The target was a transcriptional regulator DauR-like HTH domain-containing protein.

Target sequence: MSDALEHPLAAALEPLLAAVGATAIAPAEARTEDVVLEWDGAPAVAVRLPHLSSALDRLLAEMTRQFDGRPLAELDRAEKQRVVALLEERGAFTVRHGVETVASALGVSRFTVYNYLNRQEKP

Starting minibinder sequence: PSLREKAKAELREILDIVFKEVYDEHAPRIAKLIYDQLAEVFIKVYDKVVKSPEFKRVVIKLIKGLMEKFVEEAKAEEAAQ

Predicted complex (target, then binder):
């Protein structure tokens, strides 16, 4: 953590900021798109928010960790189907190119990902 | 209920508040995405959230900003298709 950003509010929020990939910014350096958070009626910390696409990348990294770091493309069919189901449950397909990104990570076609999303029975 | 489950319940309450303020067809899926990112760490801020109304308002503003940005990006992506 940079010494330049020592307001107590920034420290208190750090677990949340880290979890979503947001960045604490000194209020004087805030941009229009940043969220300015106040304490006792005065700006205390600004937050630069991540993009929605970053959330997908974080979910894919978590899937890889759940499979012991194995590349997702090397998983078998049943494991890939489970990854798609878990990603759908976590909102991965709300992003532009979400299906394409997941297909690339799994080493399958977009058609295959759509088929996995429409599956009514498990293997 | 455990402290962990209480913290998750508090996060759900905050997301319900934010959801009511950001009415959009994308909001349910975005709220779920945000919940899944925060659920396991919310316990670290839970005590401050329940003991300080000002801190809770700050957390609500942060989460609302995140949801608004993600909803707007989801909408922009649909319009570009």
């Amino acid at each position: 953590m940079s010494d330049a950003l020592e307001h107590p509010l920034a420290a208190a929020l750090e677990p949340l900021l880290a979890a979503v990939g947001a960045t604490a910014i000194a209020p004087a350096e805030a941009r229009t798109e940043d969220v300015v958070l106040e304490w006792d009626g005065a700006p205390a910390v600004a937050v630069r928010l991540p993009h929605l696409s970053s959330a997908l990348d974080r979910l894919l990294a978590e899937m890889t960790r759940q499979f012991d770091g194995r590349p997702l493309a090397e998983l078998d069919r049943a494991e890939k189907q489970r990854v798609v189901a878990l990603l759908e449950e976590r909102g991965a397909f709300t992003v532009r190119h979400g299906v394409e990104t997941v297909a690339s990570a799994l080493g399958v076609s977009r058609f295959t990902v759509y088929n996995y999303l429409n599956r009514q029975e498990k293997p | 209920p455990s402290l962990r489950e209480k913290a998750k319940a508090e996060l759900r309450e905050i997301l319900d508040i934010v959801f009511k303020e950001v009415y959009d067809e994308h909001a349910p899926r975005i709220a779920k995405l945000i919940y899944d990112q925060l659920a396991e760490v919310f316990i670290k801020v839970y005590d401050k959230v329940v003991k300080s109304p000002e801190f809770k308002r700050v957390v609500i503003k942060l989460i609302k900003g995140l949801m608004e940005k993600f909803v707007e990006e989801a909408k922009a992506e649909e319009a570009a298709q």

All structures, and all verdicts on whether binding rose, fell or held, were computed rather than measured.

## Round 1: L33M

As a variant of the starting design, the first reference, L33M was predicted to bind equally well. On binder helix 2, leucine had rested against target A55 and L59. Methionine kept L59 and exchanged A55 for target L52 and G91, apparently an even trade of nonpolar contacts. It was not kept.

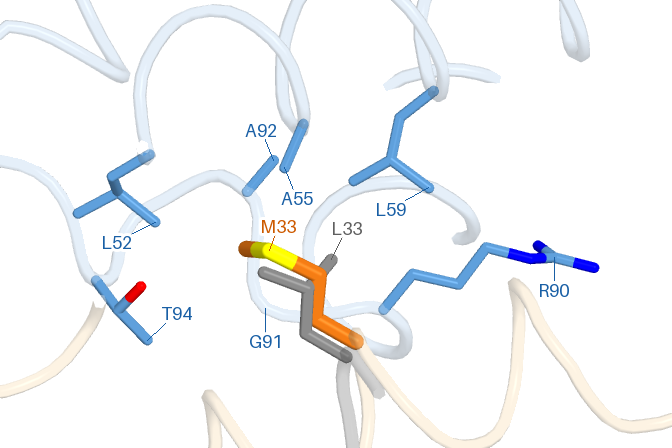
L33M, with the old side chain in gray, the new one in orange, and target residues including L52, A55, L59 and G91 in blue. Only one of the repeated predictions is pictured each time, with dashes for its possible hydrogen bonds; the text goes by what most predictions agree on, which may be fewer bonds.

## Round 2: K32A, V58K, E77S

The computed outcome of K32A, V58K and E77S was no change in engagement. On binder helix 3, K58 gave up valine's contacts with target L13 and L37 but hydrogen-bonded to the target E38 backbone, perhaps in compensation. Binder S77 preserved glutamate's bond to the target R96 backbone, and position 32 remained marginal. The reference stood.

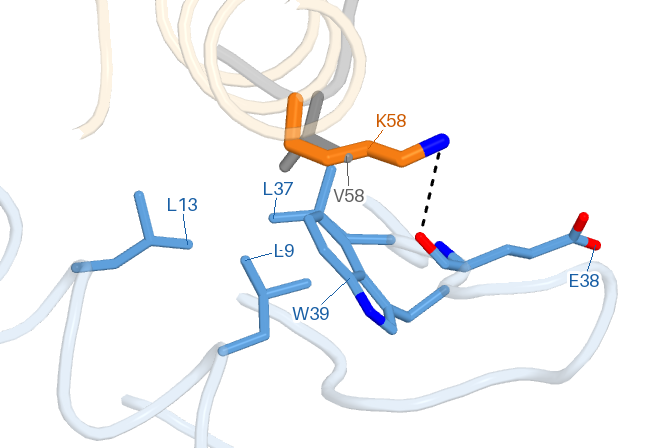
V58K beside target L9, L13, L37, E38 and W39.

## Round 3: D36G

Against the reference, the D36G variant won on predicted affinity. The helix 2 aspartate had lain against target R90, whereas glycine only grazed R90 and L59, and binder K32 gained contact with target G91. Removing the side chain may have let the helix settle closer to this stretch of the target. D36G was carried forward.

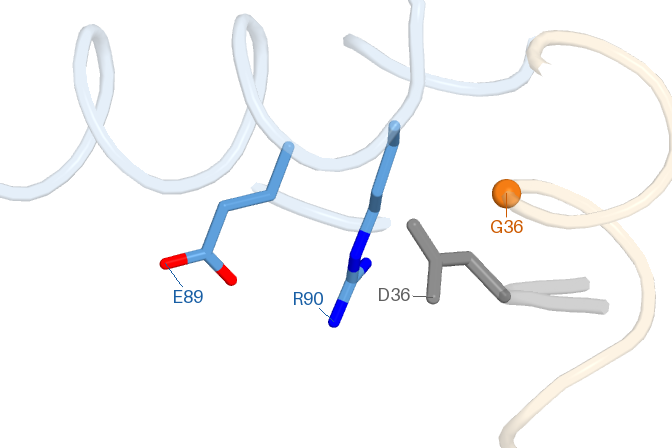
D36G beside target E89 and R90.

## Round 4: L33F, F70W, A74E

With L33F, F70W and A74E present, modelled binding appeared enhanced. Binder F33 retained leucine's contacts with target A55 and V95 and extended to L52, L56, G91 and A92, suggesting that the ring filled a hydrophobic hollow. Binder W70 stayed against target H51, L52 and A55 and hydrogen-bonded to the P50 backbone, which a phenylalanine side chain cannot do.

Where alanine had only brushed target L52, binder E74 lay along L52, V95 and R96 and bonded to the R96 backbone. Binder G36 and Q37 also gained hydrogen bonds to target R90. No substitution could be credited alone, and all three entered the reference.

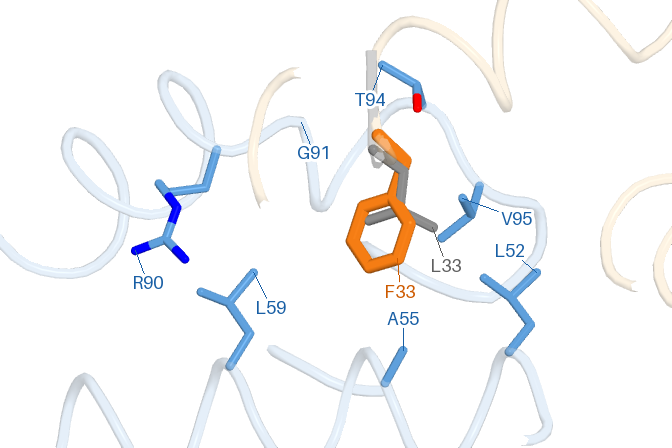
L33F among target L52, A55, G91 and V95.

## Round 5: E10L, K44N, K48L

Together, E10L, K44N and K48L pushed predicted binding neither up nor down. Binder position 10, on helix 1, had no stable target contact. On helix 2, N44 met target P15 as lysine had, while L48 drew back from target A12. Neither lysine seemed essential, and the reference stayed.

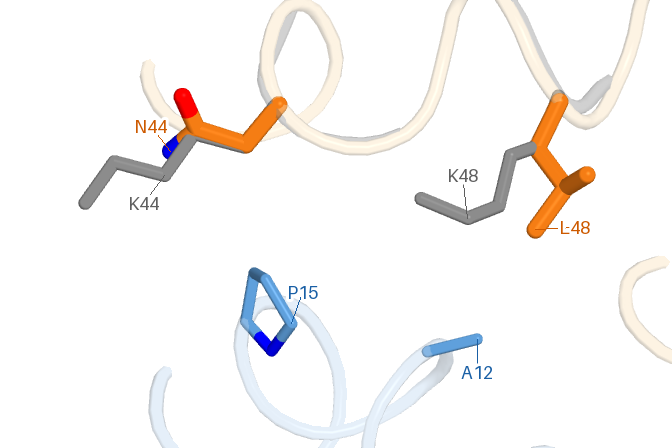
K44N and K48L beside target A12 and P15.

## Round 6: L38V

With L38V in place, the binder's hold was expected to stay level. Leucine on helix 2 had reached target L16 and V20, which the shorter valine only skimmed, and binder V41 lost target A19. The contacts did not explain why this thinner packing was tolerated. L38 was retained.

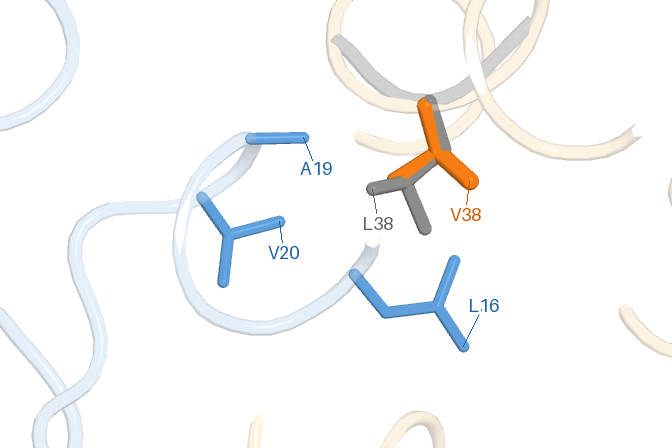
L38V facing target L16, A19 and V20.

## Round 7: E10L, E40D, K44Q

The variant carrying E10L, E40D and K44Q was modelled as an equally effective binder. Binder positions 10 and 40 made no lasting target contact before or after. Q44 kept lysine's contact with target P15, which apparently needed no positive charge. None was adopted.

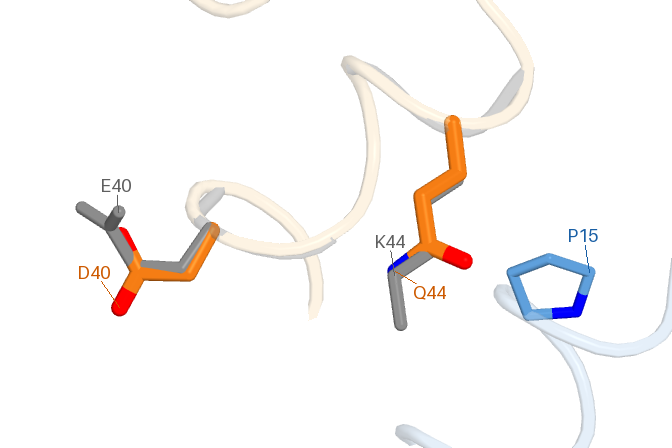
K44Q and E40D shown with target P15.

## Round 8: V45A, K48E, E74Q

The predicted outcome of V45A, K48E and E74Q was a loss of engagement. Binder V45 had covered target P15 and L16 from helix 2, and alanine reached neither. Binder E48 scarcely met target A12, while Q74 kept the bond to the target R96 backbone but lost L52. Uncovering nonpolar surface was a plausible cause, though no substitution was isolated. The set was dropped.

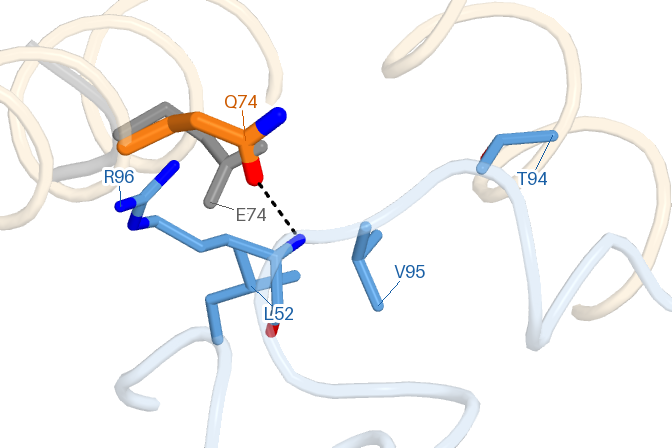
E74Q beside target L52, V95 and R96.

## Round 9: A31G, K44E, E77A

Against the reference, the A31G, K44E and E77A variant tied on computed affinity. Binder position 31 stayed off the interface, and E44 still met target P15 despite the reversed charge. Binder A77 forfeited glutamate's hydrogen bond to target H97, suggesting that this bond contributed little. The reference was unchanged.

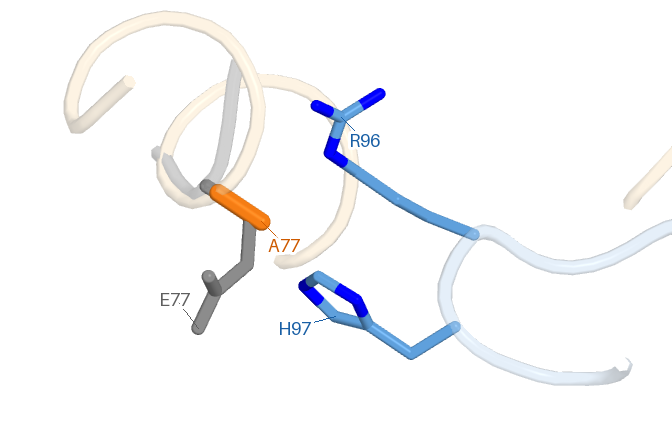
E77A beside target R96 and H97.

## Round 10: G65L, K69I, W70Y

In the presence of G65L, K69I and W70Y, predicted binding appeared diminished. Along binder helix 3, L65 gained contact with target V35, but I69 kept only L49 of lysine's target partners L49, P50 and H51. Binder Y70 lost tryptophan's bond to the target P50 backbone and its contact with A55. A poorer fit to this target loop may have outweighed the gain, and the set was discarded.

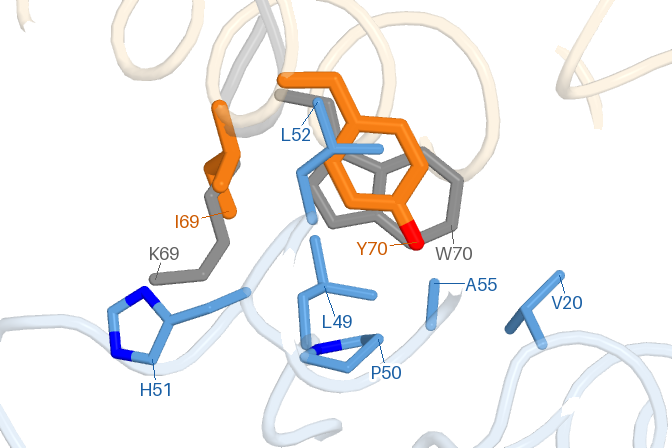
W70Y and K69I along target L49, P50, H51, L52 and A55.

## Round 11: V41I

Basically, V41I left computed binding where it was. The helix 2 valine had touched target A19, and isoleucine's extra carbon also reached L16. There seemed to be room for a larger aliphatic group but little reward, perhaps because other binder residues already covered target L16. V41 stayed.

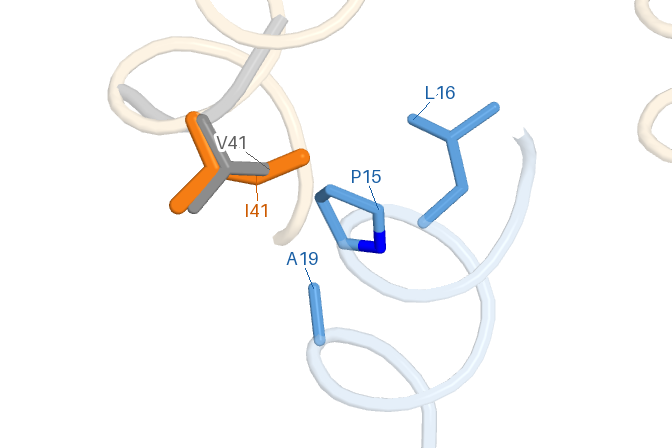
V41I facing target P15, L16 and A19.

## Round 12: E54F, F55W, V58I

Given E54F, F55W and V58I, the binder's grip was predicted to hold steady. Binder F54 added target L9 to its W39 contact, shedding both a hydrogen bond to the target D40 backbone and a like charge near D40, effects that may have cancelled. Binder W55 lost target L13 and I58 lost W39, but both remained on that hydrophobic patch. The reference stood.

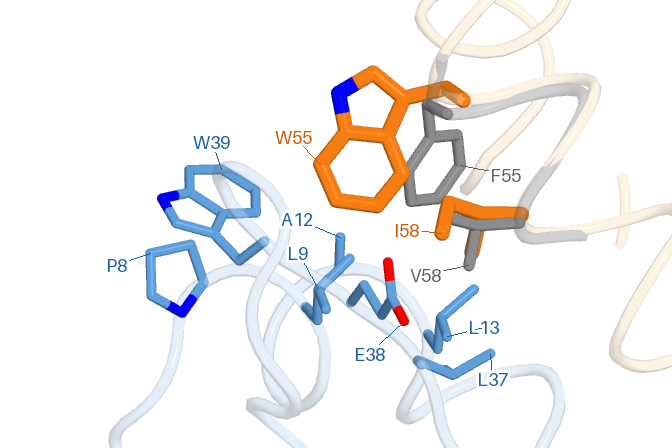
V58I and F55W among target L9, A12, L13, L37 and W39.

## Round 13: V58I, L62I, E73N

As a variant of the reference, the combination of V58I, L62I and E73N was computed to bind about as well. Binder I58 kept valine's partners, and I62 shifted from target L16 and V47 to L13 and L37 while retaining L17. Binder N73 reproduced glutamate's hydrogen bonds to target H51 and the L52 backbone, suggesting that bonding mattered more there than charge. Nothing was carried forward.

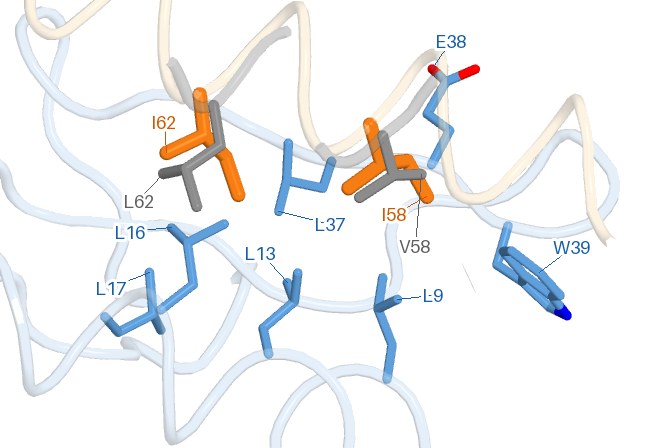
V58I and L62I among target L13, L16, L17, L37 and W39.

## Round 14: E73V, E74R, E78D

The modelled result of E73V, E74R and E78D was a large loss of engagement. Near the end of binder helix 3, V73 still touched target H51 and L52 but could not hydrogen-bond to them. Binder R74 lost target L52 and V95 and moved its bond from the R96 backbone to that of T94. The missing bonds and packing probably outweighed a new salt bridge from binder D78 to target R96. The glutamates were retained.

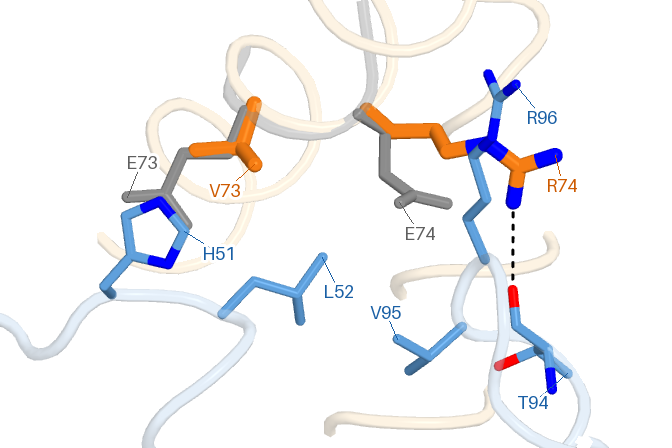
E74R and E73V beside target H51, L52, T94, V95 and R96.

## Round 15: G36S, V45I, W70Y

Against the reference, the G36S, V45I and W70Y variant lost on predicted affinity. Binder S36 leaned on target R90 without glycine's backbone hydrogen bond, and Y70 gave up target H51, A55 and the bond to P50. Binder I45 preserved valine's contacts with target P15 and L16, making the other two substitutions the likelier causes. The set was dropped.

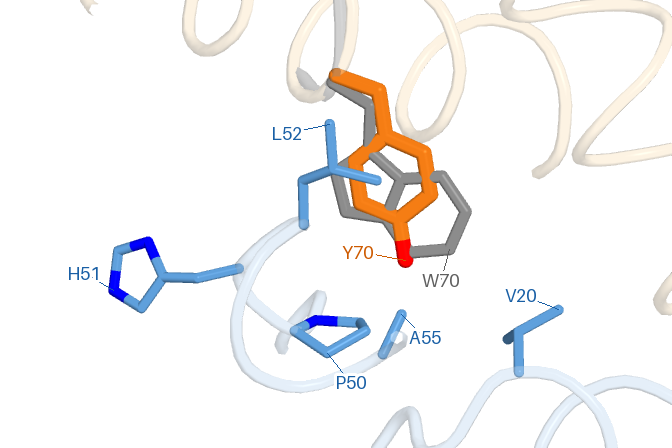
W70Y beside target P50, H51, L52 and A55.

## Round 16: K32R

In the presence of K32R, computed binding appeared unaffected. Arginine on binder helix 2 kept lysine's contact with target T94 and added hydrogen bonds to the E88 and E89 backbones. Such bonds compete with water, which might explain the lack of benefit. K32 stayed.

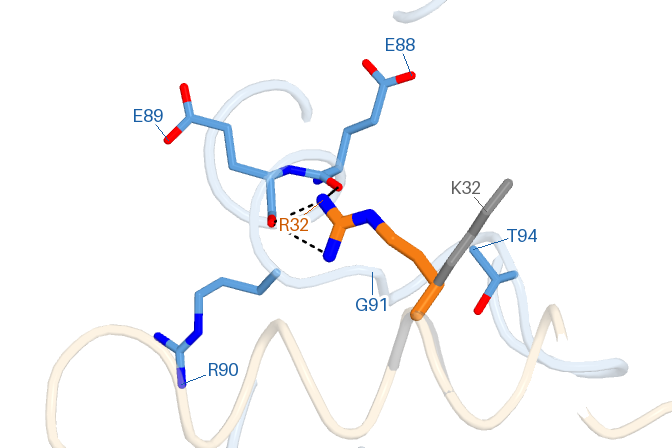
K32R beside target E88, E89 and T94.

## Round 17: F33I, K61T, L62F

Together, F33I, K61T and L62F pushed predicted binding sharply downward. Binder I33 held only target L52 and V95 from the ring's broad footprint, and the backbone-mediated bonds linking binder G36 and Q37 to target R90 disappeared. Binder T61 lost target V35 and the bond to the V36 backbone, while F62 traded target L16 for L49. An underfilled hollow at position 33 and a looser fit to the target strand could both have contributed. None was kept.

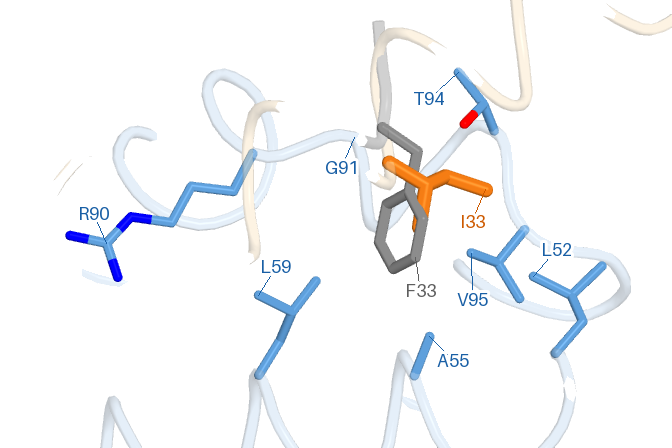
F33I among target L52, A55, R90, G91 and V95.

## Round 18: E54R, W70Y, E74V

With E54R, W70Y and E74V in place, the binder's hold was expected to loosen greatly. Binder R54 replaced the like-charge pairing with target D40 by a salt bridge. However, binder Y70 again lacked the bond to target P50, V74 lost target V95 and R96 and hardly reached L52, and Q37 no longer bonded to target R90. These losses presumably dominated, and the reference stood.

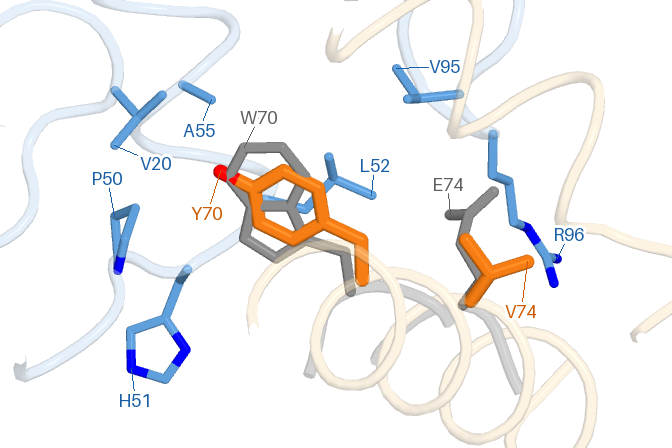
W70Y and E74V beside target P50, H51, L52, V95 and R96.

## Round 19: R29K

The R29K variant was predicted to be as effective a binder as the reference. Lysine on helix 2 kept both the packing and the hydrogen bond with target T94, probably because the bond came from the binder's backbone and both side chains offer a long aliphatic stem. R29 was retained.

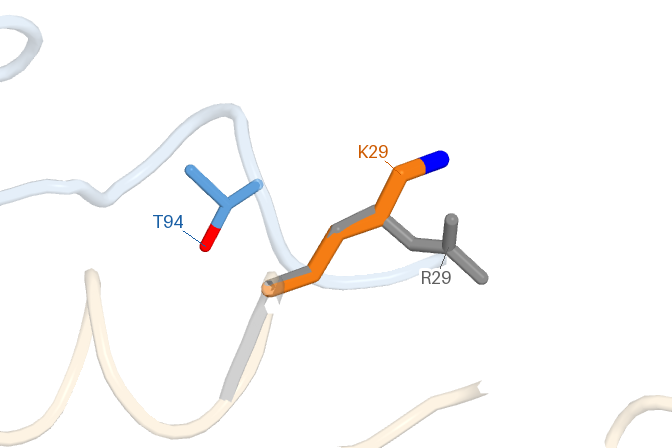
R29K beside target T94.

## Overall result

The best design was the reference from round 4, carrying L33F, D36G, F70W and A74E. Its predicted binding was far better than that of the start, and its interface was modelled with confidence.

Final sequence: PSLREKAKAELREILDIVFKEVYDEHAPRIAKFIYGQLAEVFIKVYDKVVKSPEFKRVVIKLIKGLMEKWVEEEKAEEAAQ

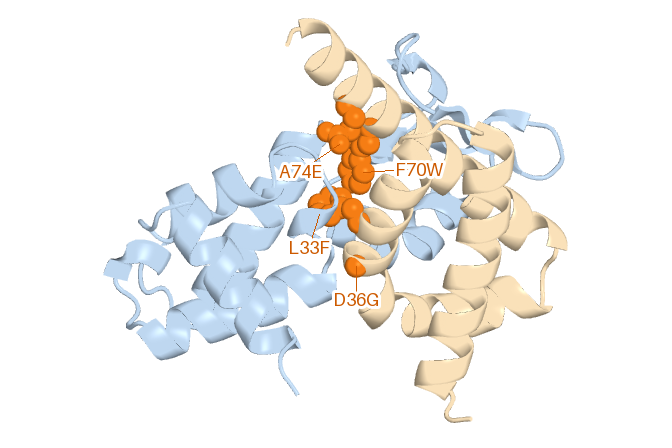
The whole final complex, with the target in pale blue, the binder in pale orange and the side chains that differ from the start as orange spheres.

## What the predictions favored

On binder helix 2, the predictions favored an aromatic ring at 33, between target L52, A55 and V95, and glycine at 36, against target R90. On helix 3 they favored side chains that both packed and hydrogen-bonded: tryptophan at 70 for the target P50 backbone, glutamate or asparagine at 73 for H51 and L52, and glutamate at 74 for V95 and R96. Of these preferences, only glycine over aspartate was shown by a lone substitution.

Binder positions 38, 41, 42, 45, 55, 58, 59, 62 and 66 formed a hydrophobic face over target L9, L13, L16, V20 and their neighbors, and several accepted modest changes in size. Binder positions 29, 32, 44 and 77 tolerated every replacement tried.

The changes to avoid, each seen only in combinations with weaker predicted binding, were chiefly isoleucine at 33, serine at 36, alanine at 45, tyrosine at 70, valine at 73, valine or arginine at 74, and shorter replacements for the lysines at 61 and 69. New salt bridges did not rescue variants that gave up close packing and hydrogen bonds to the target's backbone.